The target is an MPN domain-containing protein from Bacillaceae.

Target sequence: MEENKFIIHGIQYDMMIDHCSLYLPYEACGILAGRNNEVDSIWKLENELKSDRRFFISKNKIEDTVREISKQGKDILAIYHSHPTTTPVPSYLDIVNHPDPSVKLVIVSYKLNVLKVKCYDISNGLYKERPFSITPTH

Starting minibinder sequence: MKWKGKKNITDEDGKEIVLRMQDLEAELPNSDKKKEIIEEIDELLKIYIKFLQSRMKGATLVEPTFYFIFFLIYVNKYKRYLKKAKKEQ

Predicted starting complex, target first:
């Protein structure tokens, strides 16, 4: 039986959690990148507007982010986002609109103020939890 | 409204739709026309979803990823927002 574990370096994992926690009660989103199913870089998507009332991330910002990931010789391994009040389960719309089965979906849930992080493979309108491990930060 | 029935929603149209939903969201608490604002946000969201879905079809990995990120940050937000706002009516 082949081991299909997804690996997230501890520094990137902690940065993802910090980002998601800082944005509460609002959702946070970003990209986890690396090679060979091993995440070694994180790309936070943050508000481009100087406003507490408006939130916007431009296509140009996302394009620049993806270009820089590619320039570093890395692949997009997962997209992460937070669920401030709901379970760490993908919504129906997350499942049907997921762009690529090679890109995982990571959900950071704070339901009942309990942090839970789950990863999913999404393919053909179906989802399956994917185990992952976190490497030491030191 | 400006984008209803428009066949070719551009990326600039998509930006304007998002900003319009945010302005309506900010207006809602102090408005005498809450039901009308909620319905306008709902209609804008339907147009935006259709726009994003059309852009995610047939593209390379890079381009569907762009529009999926917009889906995660805007569509999921406003679906939750509308559900809560309609319940509070």
């Amino acid at each position: 039986m082949e081991e299909n574990k997804f690996i997230i370096h501890g520094i990137q994992y902690d940065m993802m959690i910090d980002h998601c926690s800082l944005y509460l009660p609002y959702e946070a989103c970003g990209i986890l990148a690396g090679r060979n199913n091993e995440v070694d870089s994180i790309w936070k998507l943050e508000n481009e507007l100087k406003s507490d009332r408006r939130f916007f991330i431009s296509k140009n910002k996302i394009e620049d982010t993806v270009r820089e990931i590619s320039k570093q010789g890395k692949d997009i391994l997962a997209i992460y986002h937070s669920h401030p009040t709901t379970t760490p389960v993908p919504s129906y719309l997350d499942i049907v609109n997921h762009p690529d089965p090679s890109v995982k979906l990571v959900i950071v849930s704070y339901k009942l103020n309990v942090l839970k992080v789950k990863c999913y493979d999404i393919s053909n309108g179906l989802y399956k939890e994917r185990p992952f491990s976190i490497t030491p930060t030191h | 409204m400006k984008w209803k029935g428009k066949k070719n929603i551009t990326d600039e149209d998509g930006k304007e739709i998002v900003l319009r939903m945010q302005d309506l969201e900010a207006e809602l608490p102090n408005s005498d026309k809450k039901k009308e604002i909620i319905e306008e946000i709902d209609e804008l969201l339907k147009i935006y979803i259709k726009f994003l879905q059309s852009r995610m079809k047939g593209a390379t990995l890079v381009e569907p990823t762009f529009y999926f990120i917009f889906f995660l940050i805007y569509v999921n937000k406003y679906k939750r927002y509308l559900k809560k706002a309609k319940k509070e009516q």

All structures here were modelled, and every effect on binding is a prediction rather than a measurement.

The first step changed binder proline 64 to arginine and phenylalanine 70 to tyrosine, both in helix 3. The proline had rested on target Pro99, and the phenylalanine on Ser58, Lys59 and Ile62. Carrying both substitutions, the binder was predicted to bind far better than the start, and it became the running best. Arg64 kept the contact with target Pro99, hydrogen-bonded to its backbone and formed a salt bridge with Asp100. Tyr70 hydrogen-bonded to the target backbone at Ile57 and Lys59. Either set of polar interactions could explain the gain.

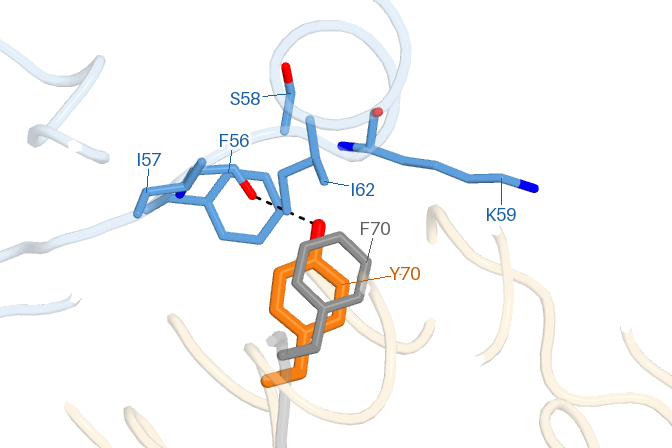
Phenylalanine 70 to tyrosine near target Ile57, Lys59 and Ile62, with the old side chain gray, the new one orange and target residues blue. Only one of the repeated predictions is pictured each time, with dashes for its possible hydrogen bonds; the text counts only contacts that most of the models share.

The second step changed aspartate 23 to valine in helix 1 and phenylalanine 68 to aspartate in helix 3. Asp23 had paired with target Arg54, while Phe68 had sat among target Ile79, Asp94, Asn97, His98, Pro99 and Leu105. This pair was worth a look because it severely impaired predicted binding. No reliable bound arrangement emerged, so the new contacts were unknown. Losing a salt bridge and placing a charge in a partly hydrophobic pocket were both plausible costs.

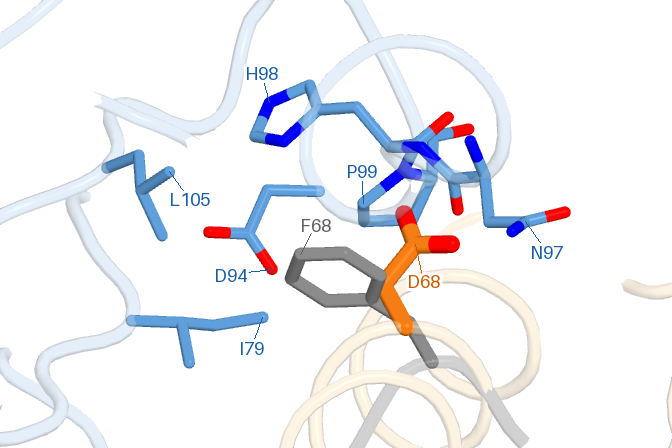
Phenylalanine 68 to aspartate, laid onto the earlier design's pose, among target Ile79, Asp94, His98 and Leu105.

Next came arginine 64 to tyrosine and threonine 65 to leucine. The arginine had engaged target Pro99 and Asp100, and the threonine had touched Ile79. With these in place, modelled binding was weaker than for the running best. Tyr64 lay against target Asn97 and Pro99 and hydrogen-bonded to the Asn97 backbone, while Leu65 stayed on target Ile79. The missing salt bridge to Asp100 was a likely cause, though the leucine may have contributed.

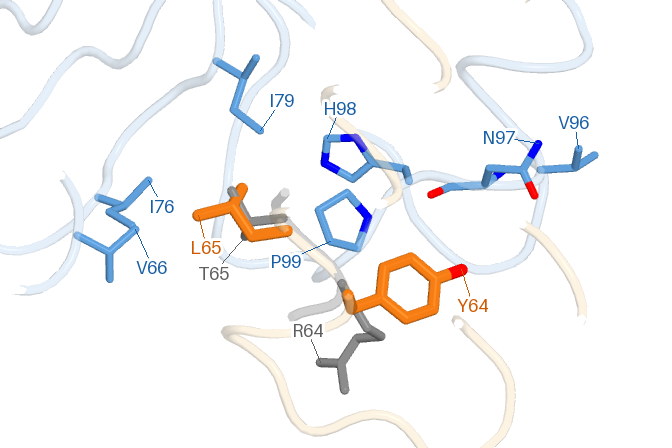
Arginine 64 to tyrosine and threonine 65 to leucine, beside target Ile79, Asn97 and Pro99.

Step four changed phenylalanine 66 to tyrosine and isoleucine 69 to tyrosine, again in helix 3. Phe66 had contacted target Lys59 and Ile62, and Ile69 had fitted against target Cys29, Leu45 and Ile62. Applied to the running best, the pair strongly disfavored predicted binding. Tyr66 added a hydrogen bond to target Glu63, and Tyr69 additionally reached target Gly30, Ile31 and Ile79, bonding to the Gly30 backbone. More contacts need not mean a better fit: a large ring with a hydroxyl may have crowded a site suited to isoleucine.

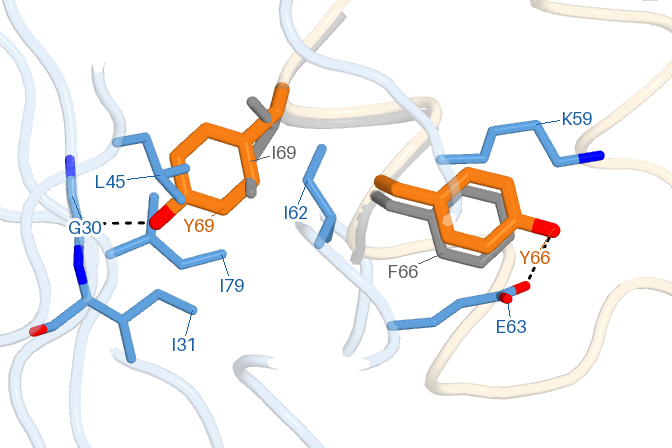
Isoleucine 69 to tyrosine and phenylalanine 66 to tyrosine, with target Gly30, Leu45, Ile62 and Glu63.

Step five combined valine 18 to tryptophan, in helix 1, with arginine 64 to leucine. The valine had only grazed target Phe55, whereas the arginine had held Pro99 and Asp100. For this variant, computed binding was much lower. Trp18 hydrogen-bonded to the backbone of target Phe55, but Leu64 retained only a nonpolar contact with target Pro99, and several other contacts shifted. Losing the arginine's polar interactions again looked costly, although the bulky tryptophan could have shared the blame.

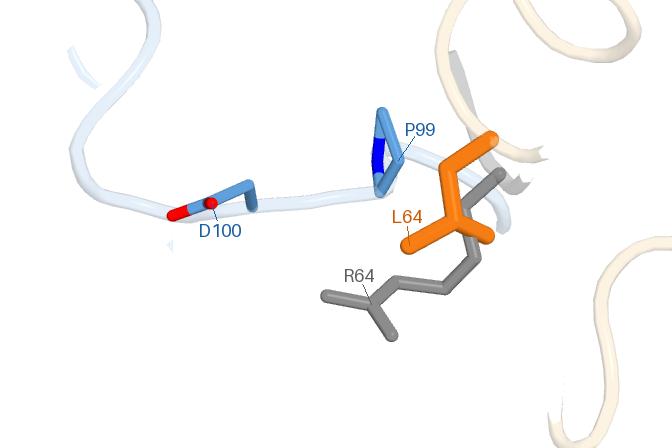
Arginine 64 to leucine beside target Pro99 and Asp100.

The sixth step changed glutamine 22 to isoleucine, in helix 1, and tyrosine 70 to aspartate. Gln22 had leaned on target Arg54 and bonded to the Phe55 backbone, and Tyr70 had bonded to the target backbone at Ile57 and Lys59. Carrying these substitutions, the binder was expected to bind worse than the running best. Ile22 still touched target Arg54, but Asp70 found no lasting partner. Giving up hydrogen bonds at both positions probably loosened the hold on this stretch of target backbone.

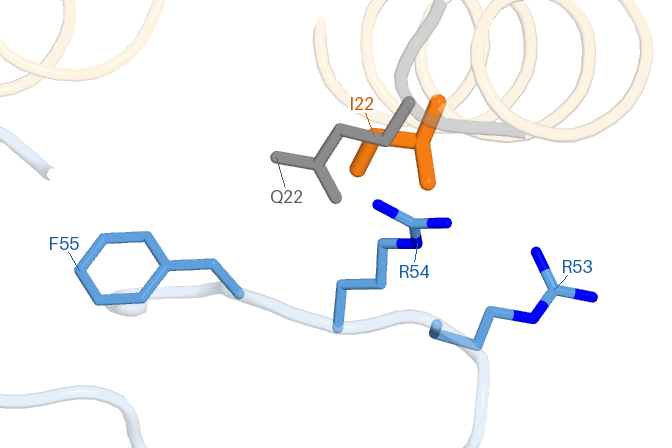
Glutamine 22 to isoleucine beside target Arg53, Arg54 and Phe55.

Step seven made a single substitution, aspartate 23 to lysine, at the residue paired with target Arg54. It was informative because it impaired predicted binding on its own. Lys23 made no stable contact, and binder Leu19 also came away from Arg54. Reversing the charge presumably replaced attraction to the arginine with repulsion.

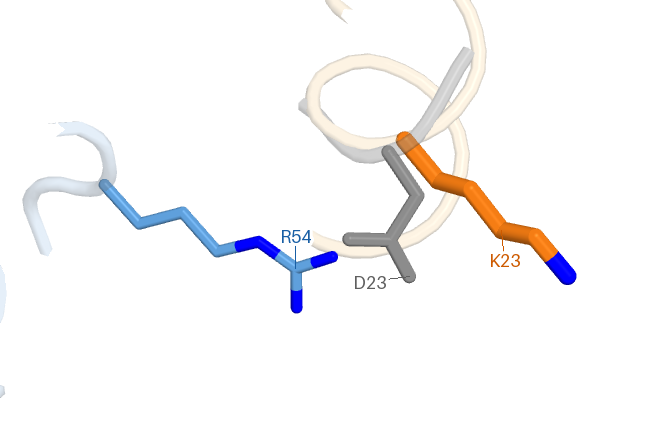
Aspartate 23 to lysine with target Arg54.

Step eight changed leucine 61 to lysine and phenylalanine 68 to tyrosine in helix 3. The leucine had covered target Pro99 and Asp100, and the phenylalanine had occupied the pocket around Ile79, His98 and Leu105. With both in place, predicted binding was about the same, and the running best was kept. Lys61 formed a salt bridge with target Asp100 and a hydrogen bond to Ser102. Tyr68 bonded to target His98 and the Asp94 backbone but lost Leu105. The new bonds may only have repaid the cost of taking polar groups out of water.

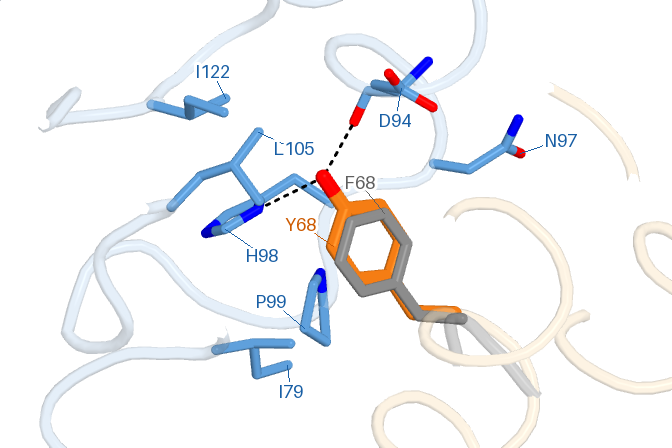
Phenylalanine 68 to tyrosine among target Ile79, Asp94, His98 and Leu105.

The ninth step paired aspartate 23 to glutamate with isoleucine 69 to tyrosine. The aspartate had bridged to target Arg54, and the isoleucine had nestled against Cys29, Leu45 and Ile62. Applied to the running best, these substitutions heavily disfavored modelled binding. Glu23 kept the charge but held no contact, suggesting that side-chain length mattered too. Tyr69 bonded to the target backbone at Gly30 and Ile31 and left Ile62, while binder Phe68 lost target Leu105. Crowding at position 69 was again a possible cause.

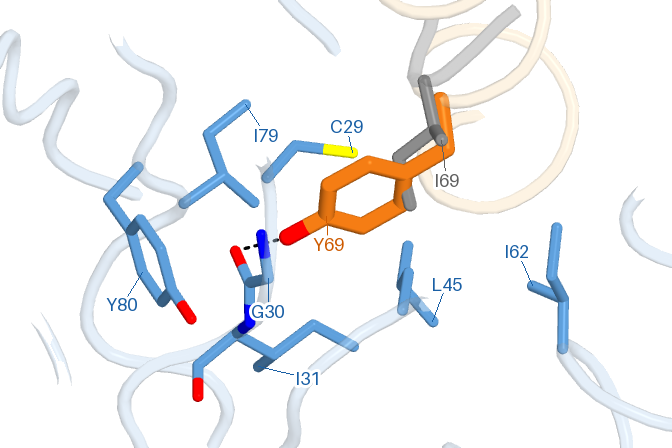
Isoleucine 69 to tyrosine among target Cys29, Gly30, Ile31 and Leu45.

Step ten changed threonine 65 to isoleucine, where the threonine had touched target Ile79. For this substitution, predicted binding was higher, and the variant became the running best. Ile65 spanned target Ile79 and Pro99, and binder Tyr67 gained a hydrogen bond to target Lys59. Isoleucine keeps threonine's branching while replacing the hydroxyl with hydrocarbon, which likely suited these nonpolar neighbors. Leucine had reached only Ile79, but its effect could not be separated from the loss of binder Arg64.

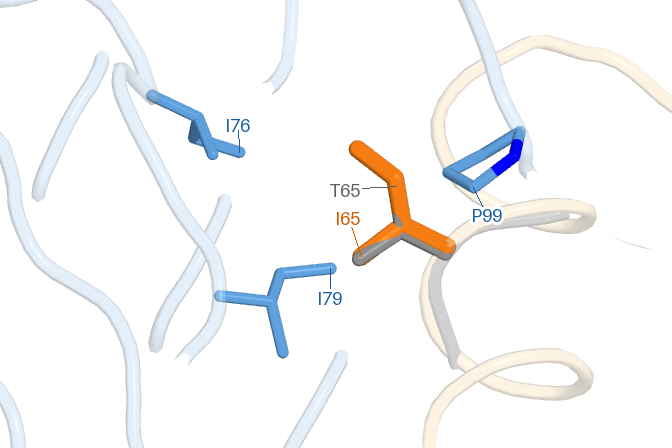
Threonine 65 to isoleucine beside target Ile76, Ile79 and Pro99.

Step eleven changed lysine 46 to glutamate in helix 2 and arginine 80 to lysine in helix 3. Lys46 had made no lasting target contact, and Arg80 had lain against target Glu27 in a salt bridge. Carrying both, the binder was predicted to bind like the running best, and neither was retained. Glu46 also lacked a partner, and Lys80 preserved the bridge, so the interface chemistry changed little.

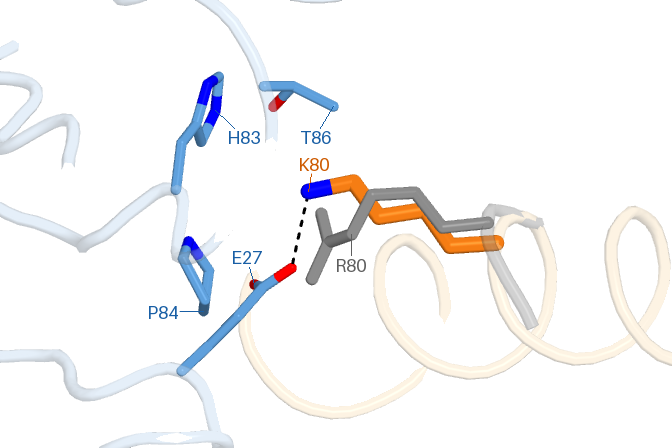
Arginine 80 to lysine near target Glu27, His83 and Thr86.

The twelfth step changed isoleucine 69 to tryptophan and tyrosine 70 to tryptophan. Ile69 had contacted target Leu45 and Ile62, and Tyr70 had touched target Ile62 and bonded to the backbone of Ile57 and Lys59. The pair deserved attention because it greatly impaired computed binding. Trp69 extended to target Cys29, Gly30, Ile31 and Ile79, while Trp70 kept the bond to target Ile57 but not to Lys59. Every aromatic tried at position 69 had accompanied a large loss, suggesting limited room, although none was tested alone.

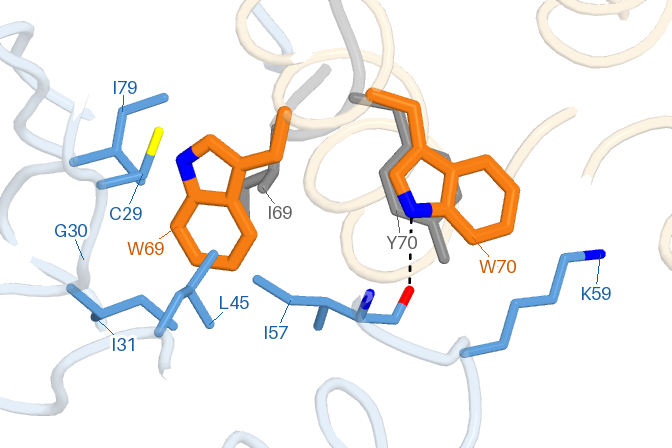
Isoleucine 69 to tryptophan and tyrosine 70 to tryptophan, with target Cys29, Leu45, Ile57 and Lys59.

Step thirteen made arginine 80 to lysine by itself, at the salt bridge to target Glu27. With lysine in place, modelled binding was about the same as for the running best, which kept its arginine. Lys80 maintained the bridge and added a hydrogen bond to target Thr86 without evident benefit. Either positive side chain appeared to serve.

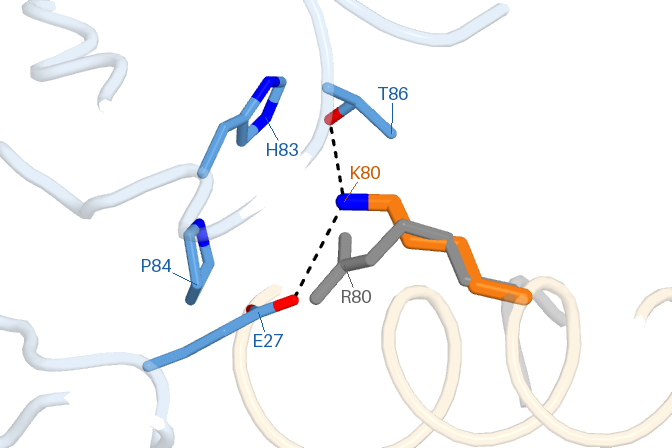
Arginine 80 to lysine with target Glu27, Pro84 and Thr86.

Step fourteen changed phenylalanine 66 to glutamate and isoleucine 73 to leucine in helix 3. The phenylalanine had lain across target Lys59, Ile62 and Glu63, and the isoleucine against Cys29 and Ile57. Applied to the running best, the pair favored predicted binding and was carried forward. Glu66 kept the same neighbors and formed a salt bridge with target Lys59, though it sat near the like-charged Glu63. Leu73 added a contact with target Phe55. The gain could have come from the charge pair, the leucine's shape or both.

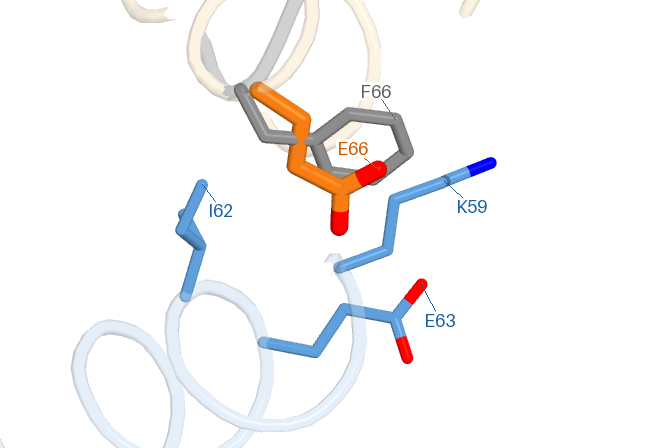
Phenylalanine 66 to glutamate beside target Lys59, Ile62 and Glu63.

Further along helix 3, step fifteen changed tyrosine 74 to glutamine and valine 75 to isoleucine. Tyr74 had rested on target Phe55 and Phe56 and bonded to the backbone of Phe55 and Ile57, while Val75 had just brushed target Leu93. For this pair, expected binding was lower. Gln74 only skimmed the tyrosine's partners, Ile75 held no target contact, and binder Asp11 lost its salt bridge to target Lys59. Removing a ring from two aromatic neighbors was a likely cost.

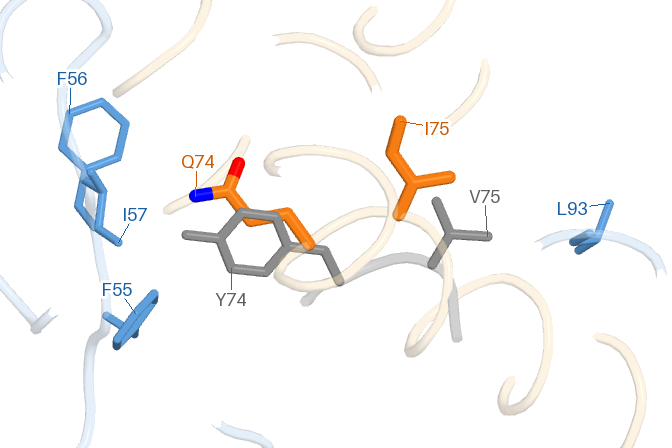
Tyrosine 74 to glutamine and valine 75 to isoleucine, with target Phe55, Phe56, Ile57 and Leu93.

Step sixteen changed isoleucine 49 to leucine, in helix 2, and valine 75 to methionine. The isoleucine had lacked a stable target contact, and the valine had lightly touched target Leu93. Carrying these, the binder was predicted to bind worse than the running best. Leu49 scarcely reached target Leu93 and Asn97, and Met75 found no partner. Elsewhere, binder Glu66 and Tyr67 lost their polar links to target Lys59, but the substituted residues' own contacts did not explain the result.

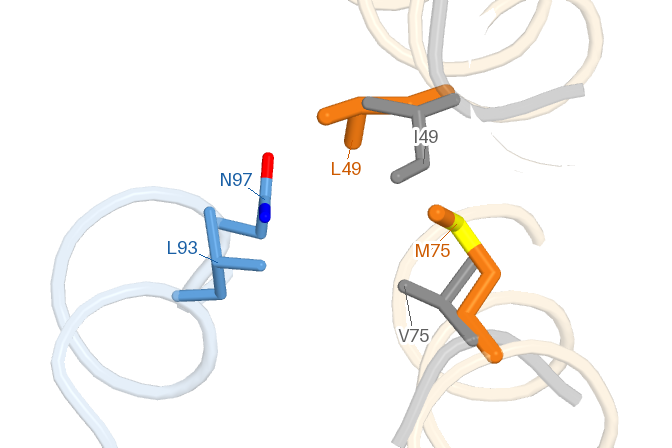
Isoleucine 49 to leucine and valine 75 to methionine, near target Leu93 and Asn97.

Step seventeen changed glutamate 66 to valine and tyrosine 74 to phenylalanine. Glu66 had bridged to target Lys59 while touching Ile62 and Glu63, and Tyr74 had combined backbone hydrogen bonds with packing on target Phe55 and Phe56. The pair was worth a look because it improved predicted binding, giving a new running best. Val66 sat against target Lys59 and Ile62, and Phe74 kept both aromatic partners without the hydrogen bonds. Relief of repulsion from target Glu63 may have helped, and at position 74 the ring seemed to matter more than the hydroxyl.

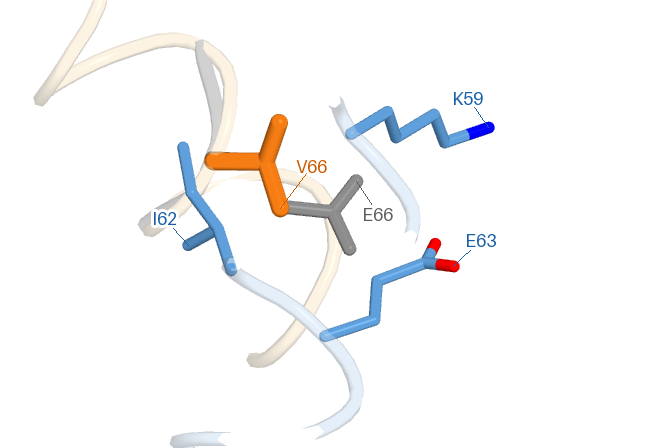
Glutamate 66 to valine beside target Lys59, Ile62 and Glu63.

Step eighteen changed valine 62 to lysine, early in helix 3, where the valine had touched the target's Glu63 and Val66. With lysine in place, computed binding was about the same as for the running best, and the substitution was not kept. Lys62 stayed on target Val66 but made no salt bridge with Glu63, so the added charge apparently brought nothing.

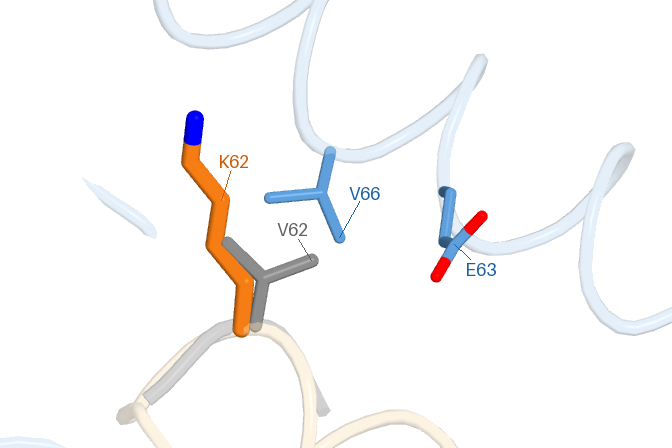
Valine 62 to lysine beside target Glu63 and Val66.

The best design overall came from step seventeen and was predicted to bind far better than the start. It carried proline 64 to arginine, threonine 65 to isoleucine, phenylalanine 66 to valine, phenylalanine 70 to tyrosine, isoleucine 73 to leucine and tyrosine 74 to phenylalanine, all in helix 3.

Final sequence: MKWKGKKNITDEDGKEIVLRMQDLEAELPNSDKKKEIIEEIDELLKIYIKFLQSRMKGATLVERIVYFIYFLLFVNKYKRYLKKAKKEQ

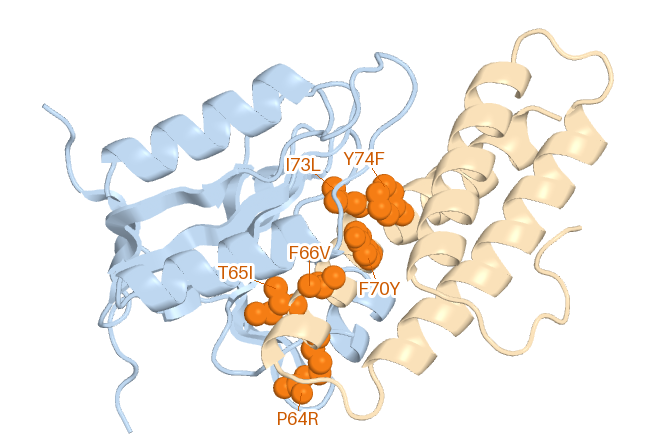
The whole final complex, with the target pale blue, the binder pale orange and side chains that differ from the start as orange spheres.

Against this target, the predictions favored a largely hydrophobic face on binder helix 3. Aliphatic side chains suited position 65 against target Ile79 and Pro99, position 66 against Lys59 and Ile62, position 69 against Cys29, Leu45 and Ile62, and position 73 against Cys29 and Phe55. Aromatic rings suited position 68, in the pocket by target Ile79 and His98, and position 74, beside target Phe55 and Phe56.

Around that face, they favored well-placed polar groups: binder Tyr70 and Gln22 bonding to the target backbone, Arg64 facing target Asp100, Asp23 facing target Arg54, and arginine or lysine at position 80 facing target Glu27. They argued against a positive charge at binder position 23. Less firmly, because these substitutions came in pairs, they also argued against aromatics at 69, aspartate at 68 or 70, glutamine at 74, larger residues at 75 and uncharged replacements for Arg64.